# Fitting a nanobody to an allophanate hydrolase-related protein

How do you cover a greasy surface without stranding the polar groups scattered through it? The site on this allophanate hydrolase-related protein from Actinomycetes mixes leucines, prolines and aromatic rings with charged side chains and exposed backbone. A binder has to bury the first kind while paying the second back for any water it displaces.

The target, possibly one domain of a larger protein: MGVFTQRGSSPVPPFASVTDATFLGPVRTAPRYRFWSFRDEFPGLEAVDADGWSVPGELYAVSYVVLRDRLLPLEPPELELSVIELADGSGSLSMRVRANVLAGAVEIRHPDGWLGHLAARNGS

The starting binder, a 120-residue nanobody: EVQLVESGGGLVQPGGSLRLSCAASGFTFSTYAMAWFRQAPGKEREFVAESISVGIIFYGASVVGRFTMSRDDSKNTVYLQMNSLRAEDTAVYYCAAIKSGQLLLFDVYWGQGTLVTVSS

Computed backbone of the complex, before any changes:
């Protein structure tokens, strides 16, 4: 299964030795998304009809077992698993924001996405 | 402030056992995955074990069957029971707290480590 995700601030993923997750490369979403930070702990995608952009991220291949047993149990309540559109028109699994969660969120507009947003916050 | 303090390391003979502990503070413990990593001199940091929750635990291939991880959410503490120790288990053992979102987005907080030496 292809999953669209973000690189974290730490360099070592916890399941490099016990999972079958395979890095497929950097990618971007179709230009139909807005991107939101929740307390600067994690981001989420919002599908929109207008005024969206191509959010940068990373594509991985994972098995259903890894998704079910290792990834989804850690997901925050503000996010839900969904199919998103990538810039090449293909689909990927990712986490989109749920309804009515954005009141406490801050929109990410940094062209480098999540890590760029975090770096600009700390560096300025 | 996230803090992780490992303890229980020391010198042990081959075939022996040690129990490591990691006391955590500064975050909501039950919402984090907890993990053990180790690093031998001149080598990259190696995954040892991960607890997603009390009942969901994964092990590295080199330690499966010999090491047992557990967590006690009421005490904000994780443990690593290391049995049948071998010379190649000699390393600094690190506790990690892992915050996740967006499936594979991981933020990892590290302790300072505790040294385990397996030697005659």
């Amino acid at each position: 299964m292809g999953v669209f995700t973000q690189r974290g601030s730490s360099p070592v993923p916890p399941f490099a030795s016990v999972t079958d997750a395979t890095f497929l490369g950097p990618v971007r979403t179709a230009p139909r998304y807005r991107f939101w930070s929740f307390r600067d702990e994690f981001p989420g995608l919002e599908a929109v009809d207008a005024d969206g952009w191509s959010v940068p991220g990373e594509l991985y291949a994972v098995s259903y077992v890894v998704l079910r047993d290792r990834l989804l149990p850690l997901e925050p309540p503000e996010l839900e698993l969904s199919v998103i559109e990538l810039a090449d028109g293909s689909g990927s699994l990712s986490m989109r924001v749920r309804a009515n969660v954005l009141a406490g969120a801050v929109e990410i507009r940094h062209p480098d996405g999540w890590l760029g947003h975090l770096a600009a916050r700390n560096g300025s | 402030e996230v803090q992780l303090v490992e303890s229980g390391g020391g010198l042990v003979q081959p075939g022996g056992s040690l129990r490591l502990s990691c006391a955590a503070s500064g975050f909501t413990f039950s919402t984090y995955a907890m993990a053990w990593f180790r690093q031998a001199p001149g080598k990259e940091r190696e995954f040892v074990a991960e607890s997603i929750s009390v009942g969901i635990i994964f092990y590295g291939a080199s330690v499966v069957g010999r090491f047992t991880m557990s967590r006690d959410d009421s005490k904000n503490t994780v443990y690593l029971q290391m049995n049948s120790l071998r010379a190649e288990d000699t390393a600094v053992y690190y506790c990690a707290a892992i915050k996740s979102g967006q499936l594979l987005l991981f933020d990892v907080y590290w302790g300072q480590g505790t040294l385990v030496t397996v030697s005659s």

All structures and outcomes here were computer predictions, with nothing measured. Numbering runs sequentially along each chain, without an antibody scheme.

At the start, the nanobody's CDR3 loop made most of the contacts. Its Gln102, Leu103, Leu104 and Leu105 lay among the target's side chains and formed backbone hydrogen bonds to target Thr5 and Glu75. Each mutant was built on the running best and compared with it.

## 1. T31R and I56N

Predicted affinity increased with T31R and I56N, and this mutant became the running best. Neither old side chain had a steady contact. In CDR1, the new Arg31 rested against target Pro76, while Asn56 in CDR2 only grazed target Asp69. Arginine's longer reach may have helped, though the two contributions could not be separated.

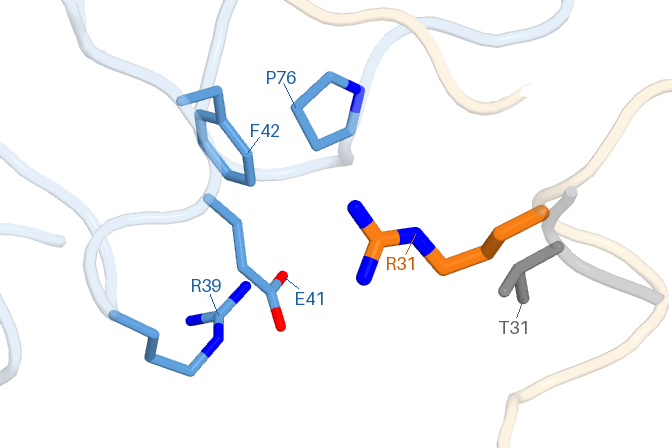
T31R near target Glu41, Phe42 and Pro76, with the old side chain in gray, the new one in orange and target residues in blue. The close-ups each come from a single predicted structure, whose polar contacts are dashed; the text goes by what most predictions agree on, which may be fewer bonds.

## 2. S100D and L103I

The S100D and L103I mutant was expected to be a weaker binder. Ile103 gave up leucine's contact with target Val3, picked up Leu72, and the pose shifted. Ser100 had brushed target Leu74, Glu75 and Pro76, whereas Asp100 brushed only Leu74. Branching close to the backbone at 103 and an acid near the target's Glu75 were both plausible costs.

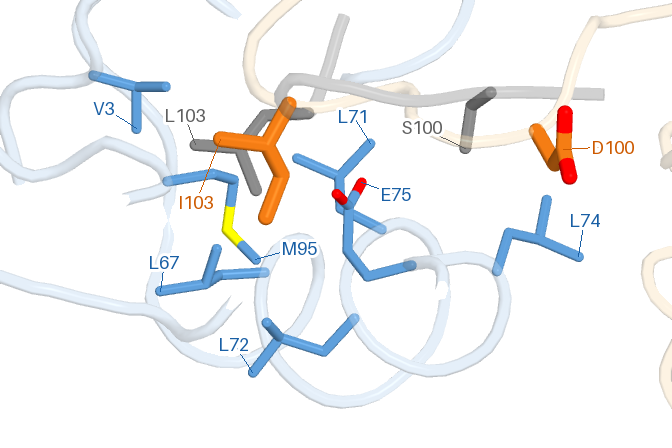
L103I and S100D with target Val3, Leu71, Leu74, Glu75 and Met95.

## 3. I98V and L104I

I98V with L104I was expected to hurt. Val98 still met target Phe15. Ile104 kept leucine's contacts with target Thr5, Tyr60 and Leu71, preserved the backbone hydrogen bond, and added Val3. The contacts did not explain the decline.

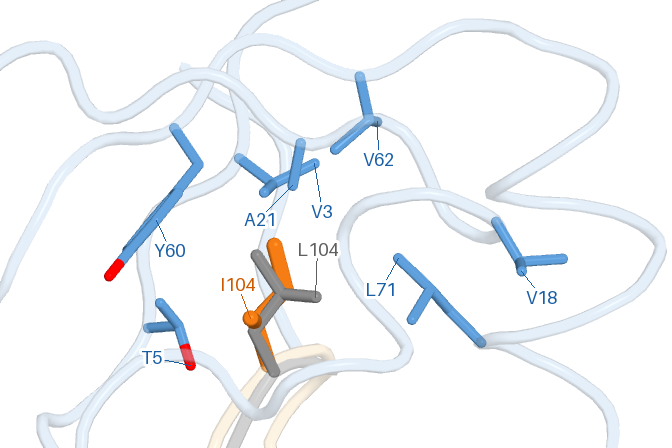
L104I among target Val3, Thr5, Tyr60 and Leu71.

## 4. E50K and F106L

Predicted affinity decreased sharply with E50K and F106L. The binder's Glu50 had formed a salt bridge with target Arg70 and a hydrogen bond with Ser17. Lys50 lost both and lay against hydrophobic Phe15 and Val18. Leu106, meanwhile, traded target Val18 for Pro13, Phe15 and Ala16. Reversing the charge opposite an arginine was the likelier culprit, although it was never tried alone.

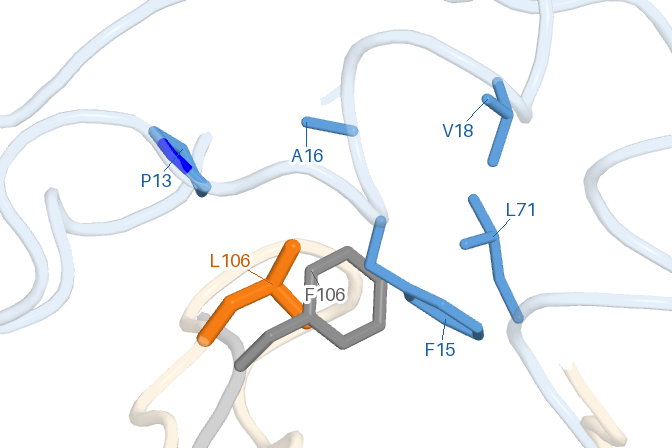
F106L beside target Pro13, Phe15, Ala16 and Val18.

## 5. F58H, S100D, G101L and V108P

Combining F58H, S100D, G101L and V108P gave what was expected to be a weaker binder. His58 stayed against target Arg70, Asp100 settled on Leu74, and Pro108 skimmed Ser10. Leu101 leaned on target Phe42 and Pro76, which glycine had hardly reached. The extra packing did not rescue the mutant, perhaps because of the acid at 100 or the backbone restraint of proline.

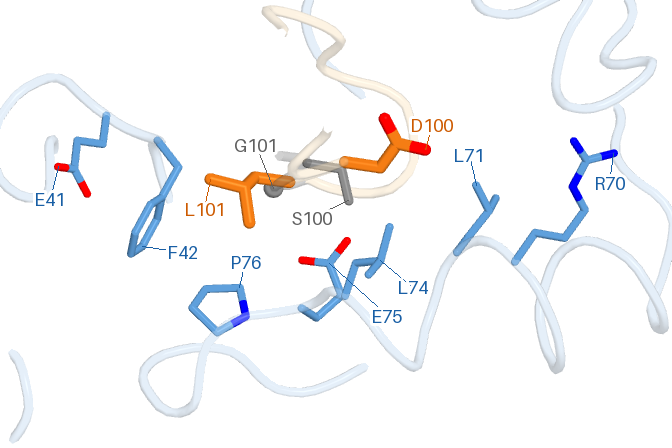
S100D and G101L near target Phe42, Leu74, Glu75 and Pro76.

## 6. Y32V, I52Y, Q102M and L105F

Y32V, I52Y, Q102M and L105F together were expected to hurt. The binder's Gln102 had hydrogen-bonded to target Ser94 and the backbone of Pro43 and Met95. Methionine, lacking an amide, lost those bonds and found hydrophobic neighbours instead. Tyr52 gained a bond to target Ser17 but left Pro73 and Leu74. Phe105 touched more of the target, and Val32 changed little. The added packing may have been poor payment for the lost bonds at 102.

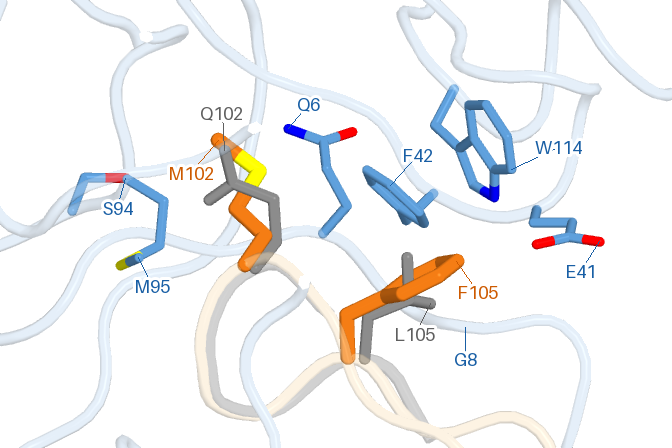
Q102M and L105F with target Gln6, Phe42, Ser94, Met95 and Trp114.

## 7. R31P and L104A

With R31P and L104A, predicted affinity decreased. Pro31 no longer reached target Pro76. Ala104 still touched target Thr5, but lost Tyr60, Leu71 and the backbone hydrogen bond. A methyl group probably left this hydrophobic pocket underfilled.

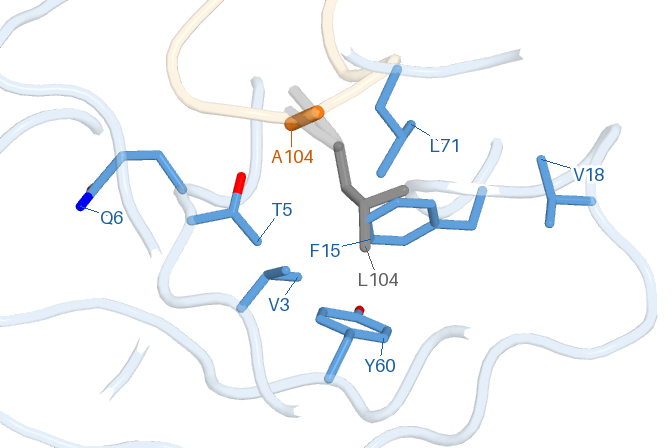
L104A facing target Thr5, Tyr60 and Leu71.

## 8. Q102K and L104Y

The mutant carrying Q102K and L104Y was expected to be a much weaker binder. The pose shifted, and Lys102 retained only a backbone bond to target Glu75. Tyr104 left leucine's pocket for target Pro43, Leu79 and Met95, roughly where Gln102 had been. Putting a charge in the amide's place while enlarging a nearby side chain seemed to dislodge the loop.

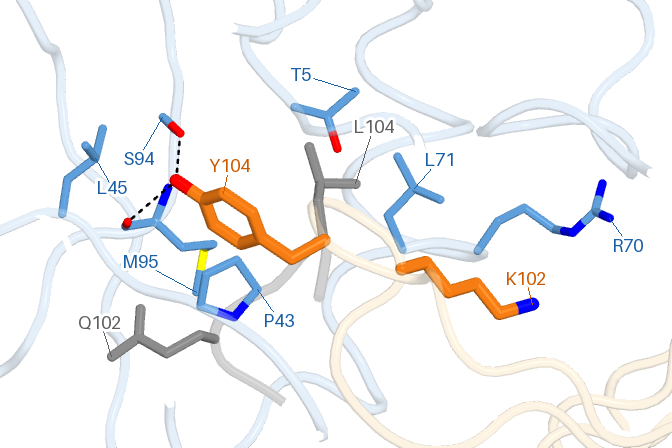
L104Y and Q102K near target Thr5, Pro43, Leu71 and Met95, with the old binder laid onto the new pose.

## 9. F58N and S100G

F58N and S100G left predicted affinity about the same, so the running best stayed. Asn58 replaced the ring's packing against target Arg70 with a hydrogen bond, and Gly100 just brushed Leu74. Neither the ring nor the serine hydroxyl appeared essential, unless opposing effects cancelled.

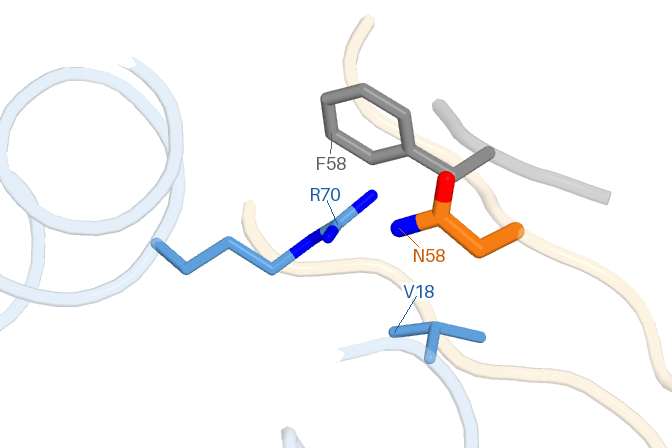
F58N beside target Val18 and Arg70.

## 10. R31T, I52L, V54P and G101R

The set R31T, I52L, V54P and G101R was expected to hurt. Thr31 lost target Pro76, Leu52 kept Arg70 but lost Pro73 and Leu74, and position 54 remained out of contact. Arg101 gained packing on target Glu41 and Phe42 and a bond to the Glu41 backbone. Next door, however, the binder's Gln102 lost its bonds to target Ser94 and Glu75 while gaining one to Thr5. The losses apparently outweighed the gains.

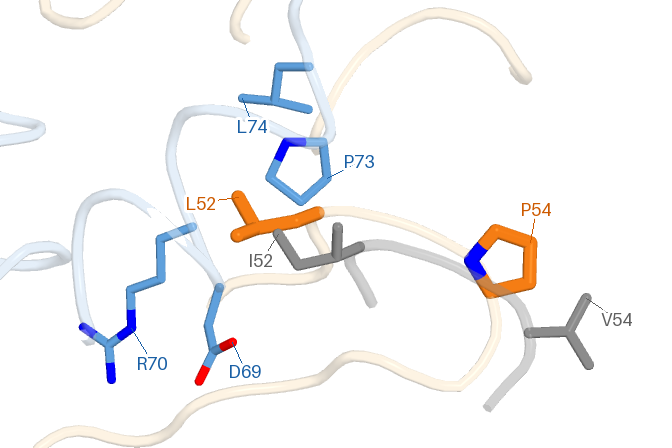
I52L and V54P near target Asp69, Arg70, Pro73 and Leu74.

## 11. I52L and L104Y

Pairing I52L with L104Y decreased predicted affinity. This time Leu52 held target Pro73 and Leu74 but lost Arg70. Tyr104 stayed in the pocket, keeping leucine's contacts and adding target Ala21. The pocket could evidently hold a ring, so the cost may have come from a tighter fit or from position 52.

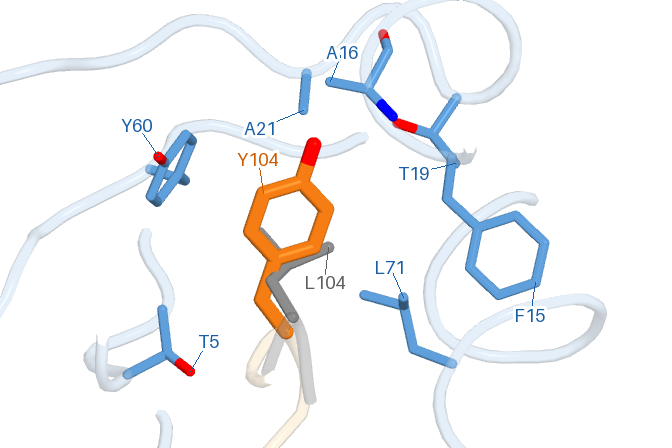
L104Y among target Thr5, Ala21, Tyr60 and Leu71.

## 12. L104F and F106V

L104F plus F106V was expected to make a weaker binder. Phe104 added target Val3, Phe15, Ala21 and Val62, but the binder's Leu103 lost target Leu71. Val106 gave up phenylalanine's contact with target Val18 and only skirted Gly8, Ser9, Ser10 and Pro14. Crowding at 104 or lost coverage at 106 could have been responsible.

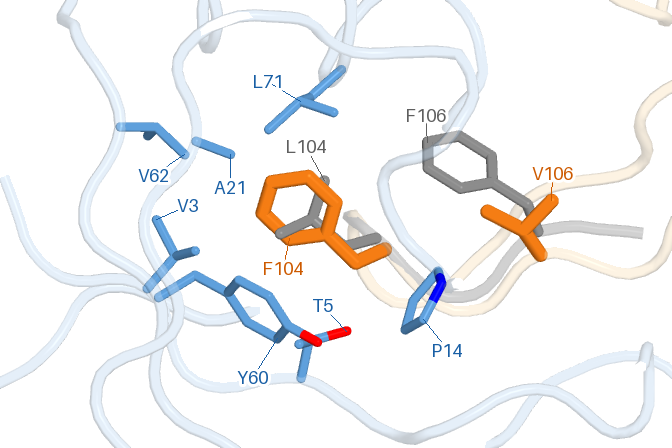
L104F and F106V with target Val3, Pro14, Tyr60, Val62 and Leu71.

## 13. F58P, K99R, L103T and F106L

Predicted affinity decreased steeply with F58P, K99R, L103T and F106L. No reliable pose emerged, so the new contacts were unknown. In the running best, Lys99 formed a salt bridge with target Glu41, Phe58 covered Arg70, and Phe106 met Val18. Leu103 nestled among target Val3, Leu71 and Met95, a setting that probably suited small, polar threonine poorly.

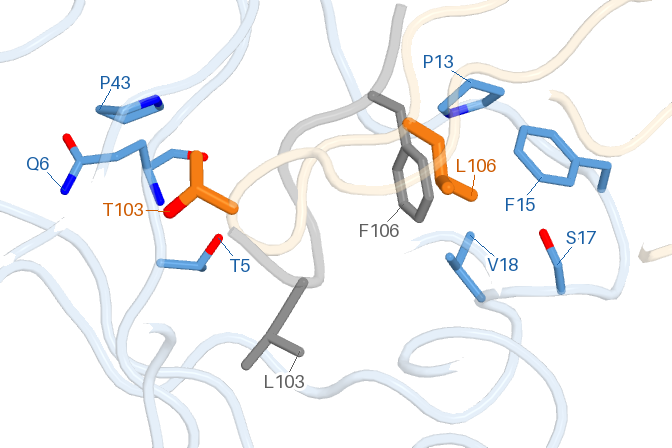
L103T and F106L near target Thr5, Phe15, Val18 and Pro43, with the mutant laid onto the earlier design's pose.

## 14. R31Q and S100D

R31Q and S100D were expected to hurt badly. Gln31 lost target Pro76, Asp100 only grazed Leu74, and the pose shifted, costing the binder's Gln102 its backbone bond to target Thr5. Both mutations made the binder more negative near the target's Glu41 and Glu75. Repulsion would fit all the Asp100 mutants, though each carried other changes.

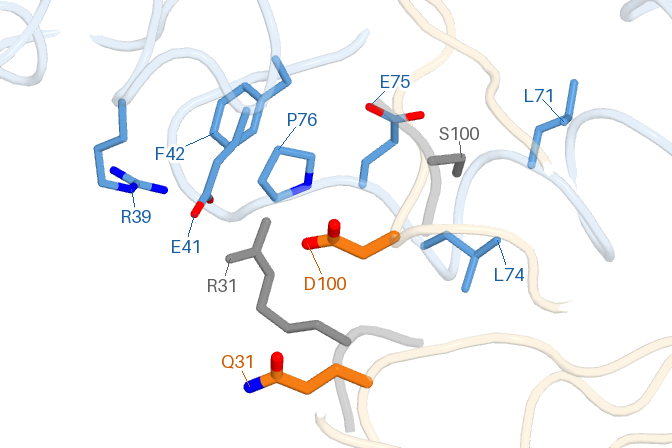
S100D and R31Q near target Glu41, Leu74, Glu75 and Pro76.

## 15. S30R, F58L, S100K and G101L

The S30R, F58L, S100K and G101L mutant was expected to be a stronger binder and became the running best. Where serine had made only glancing contacts, Lys100 lay along target Leu74 and hydrogen-bonded to the Arg70 backbone. Leu101 covered target Phe42, Leu58 stayed on Arg70, and Arg30 just reached Leu74. The binder's Asn56 also gained a bond to target Arg70.

Lysine's hydrocarbon stem and charged tip seemed well matched to this spot. G101L had also appeared in the unsuccessful mutant 5, so its value remained uncertain.

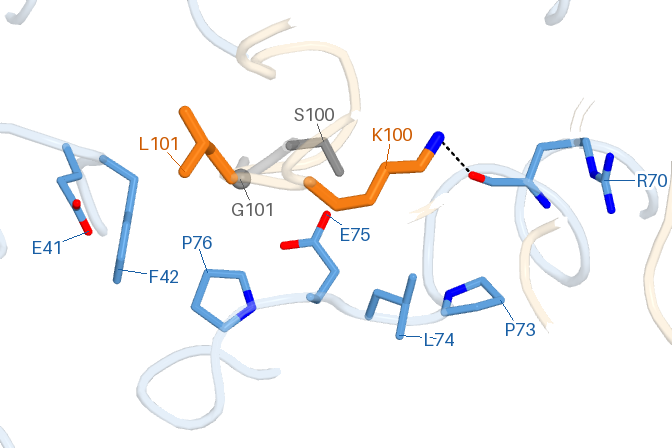
S100K and G101L with target Phe42, Arg70, Leu74 and Glu75.

## 16. G55S and V108I

Adding G55S and V108I was expected to help, and this became the running best. Position 55 had no steady contact before or after. Val108 had grazed target Val12, whereas Ile108 rested on Pro13. The extra carbon plausibly improved hydrophobic contact, though an indirect effect of serine could not be excluded.

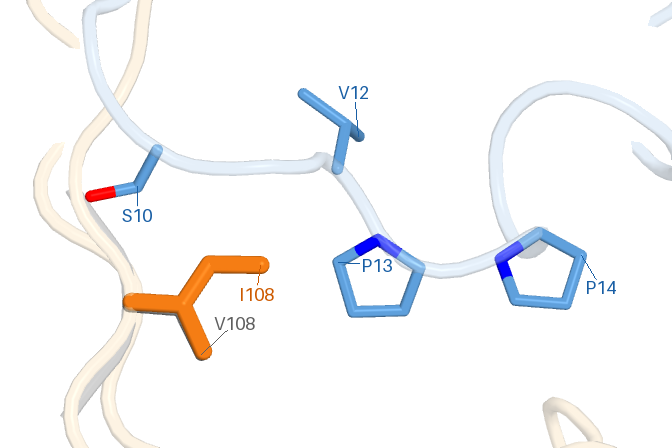
V108I beside target Val12, Pro13 and Pro14.

## 17. L101R and L105D

Predicted affinity decreased with L101R and L105D. Arg101 kept target Phe42 but lost the packing on Glu41. Asp105 abandoned target Gln6 and Trp114 for Arg7, without forming a salt bridge. Trading a leucine against tryptophan for a strongly hydrated carboxylate was the likelier cost.

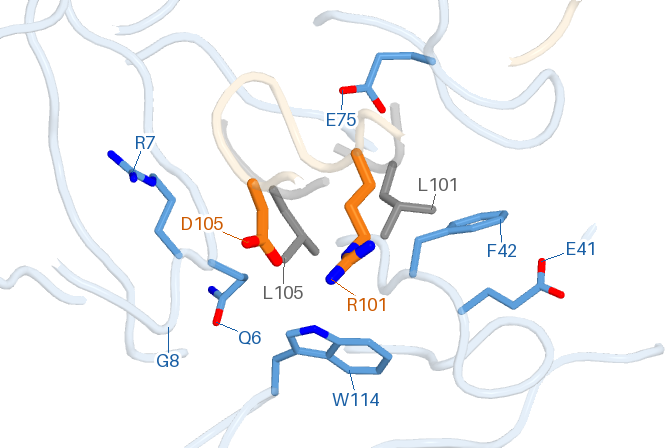
L105D and L101R with target Gln6, Arg7, Glu41, Phe42 and Trp114.

## 18. R31E, I52L, L103V and L104F

R31E, I52L, L103V and L104F produced what was expected to be a far weaker binder. The complex could not be placed with confidence, leaving the cause open. The mutations reversed a charge near target Leu74, reshaped the side chain covering Pro73 and Leu74, and altered the leucines that had met Met95 and Tyr60.

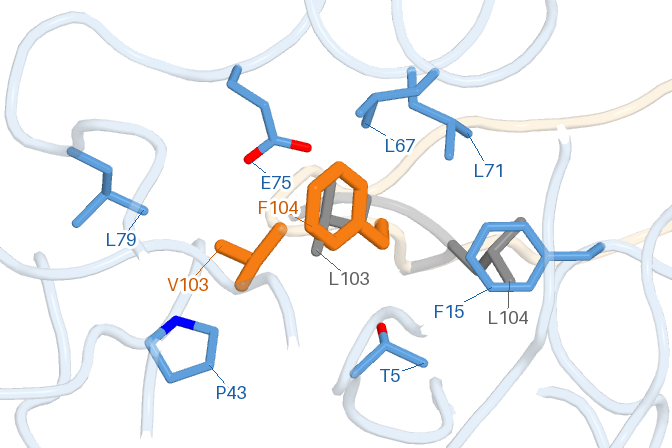
L104F and L103V near target Thr5, Leu71, Glu75 and Leu79.

## The final design

Mutant 16 was the best overall, with a confidently modelled interface and much higher predicted affinity than the start. It carried S30R, T31R, G55S, I56N, F58L, S100K, G101L and V108I.

Its sequence: EVQLVESGGGLVQPGGSLRLSCAASGFTFRRYAMAWFRQAPGKEREFVAESISVSNILYGASVVGRFTMSRDDSKNTVYLQMNSLRAEDTAVYYCAAIKKLQLLLFDIYWGQGTLVTVSS

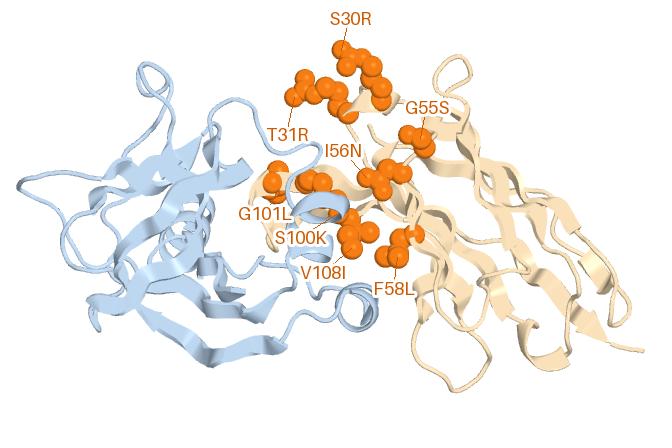
The final complex, with the target in pale blue, the binder in pale orange and side chains that differ from the start as orange spheres.

## What this target wants

The predictions favored keeping the CDR3 core intact: glutamine at 102 to hydrogen-bond with target Thr5 and the Pro43 backbone, leucines at 103, 104 and 105 against target Met95, Tyr60 and Trp114 respectively, and phenylalanine at 106 against Phe15. They also favored the salt bridges from binder Glu50 to target Arg70 and from binder Lys99 to target Glu41, with Ile52 covering target Pro73 and Leu74.

Predicted gains came around that core, in mutants with arginine at 31, asparagine at 56, lysine at 100, leucine at 101 and isoleucine at 108. Position 58 accepted leucine or asparagine.

The predictions disfavored acids at 100 and 105, a positive charge at 50, losing the amide at 102, and resizing or reshaping the core leucines, even when that added contacts. Because mutations always came in groups, these preferences were inferences from combinations, with no single residue proven responsible.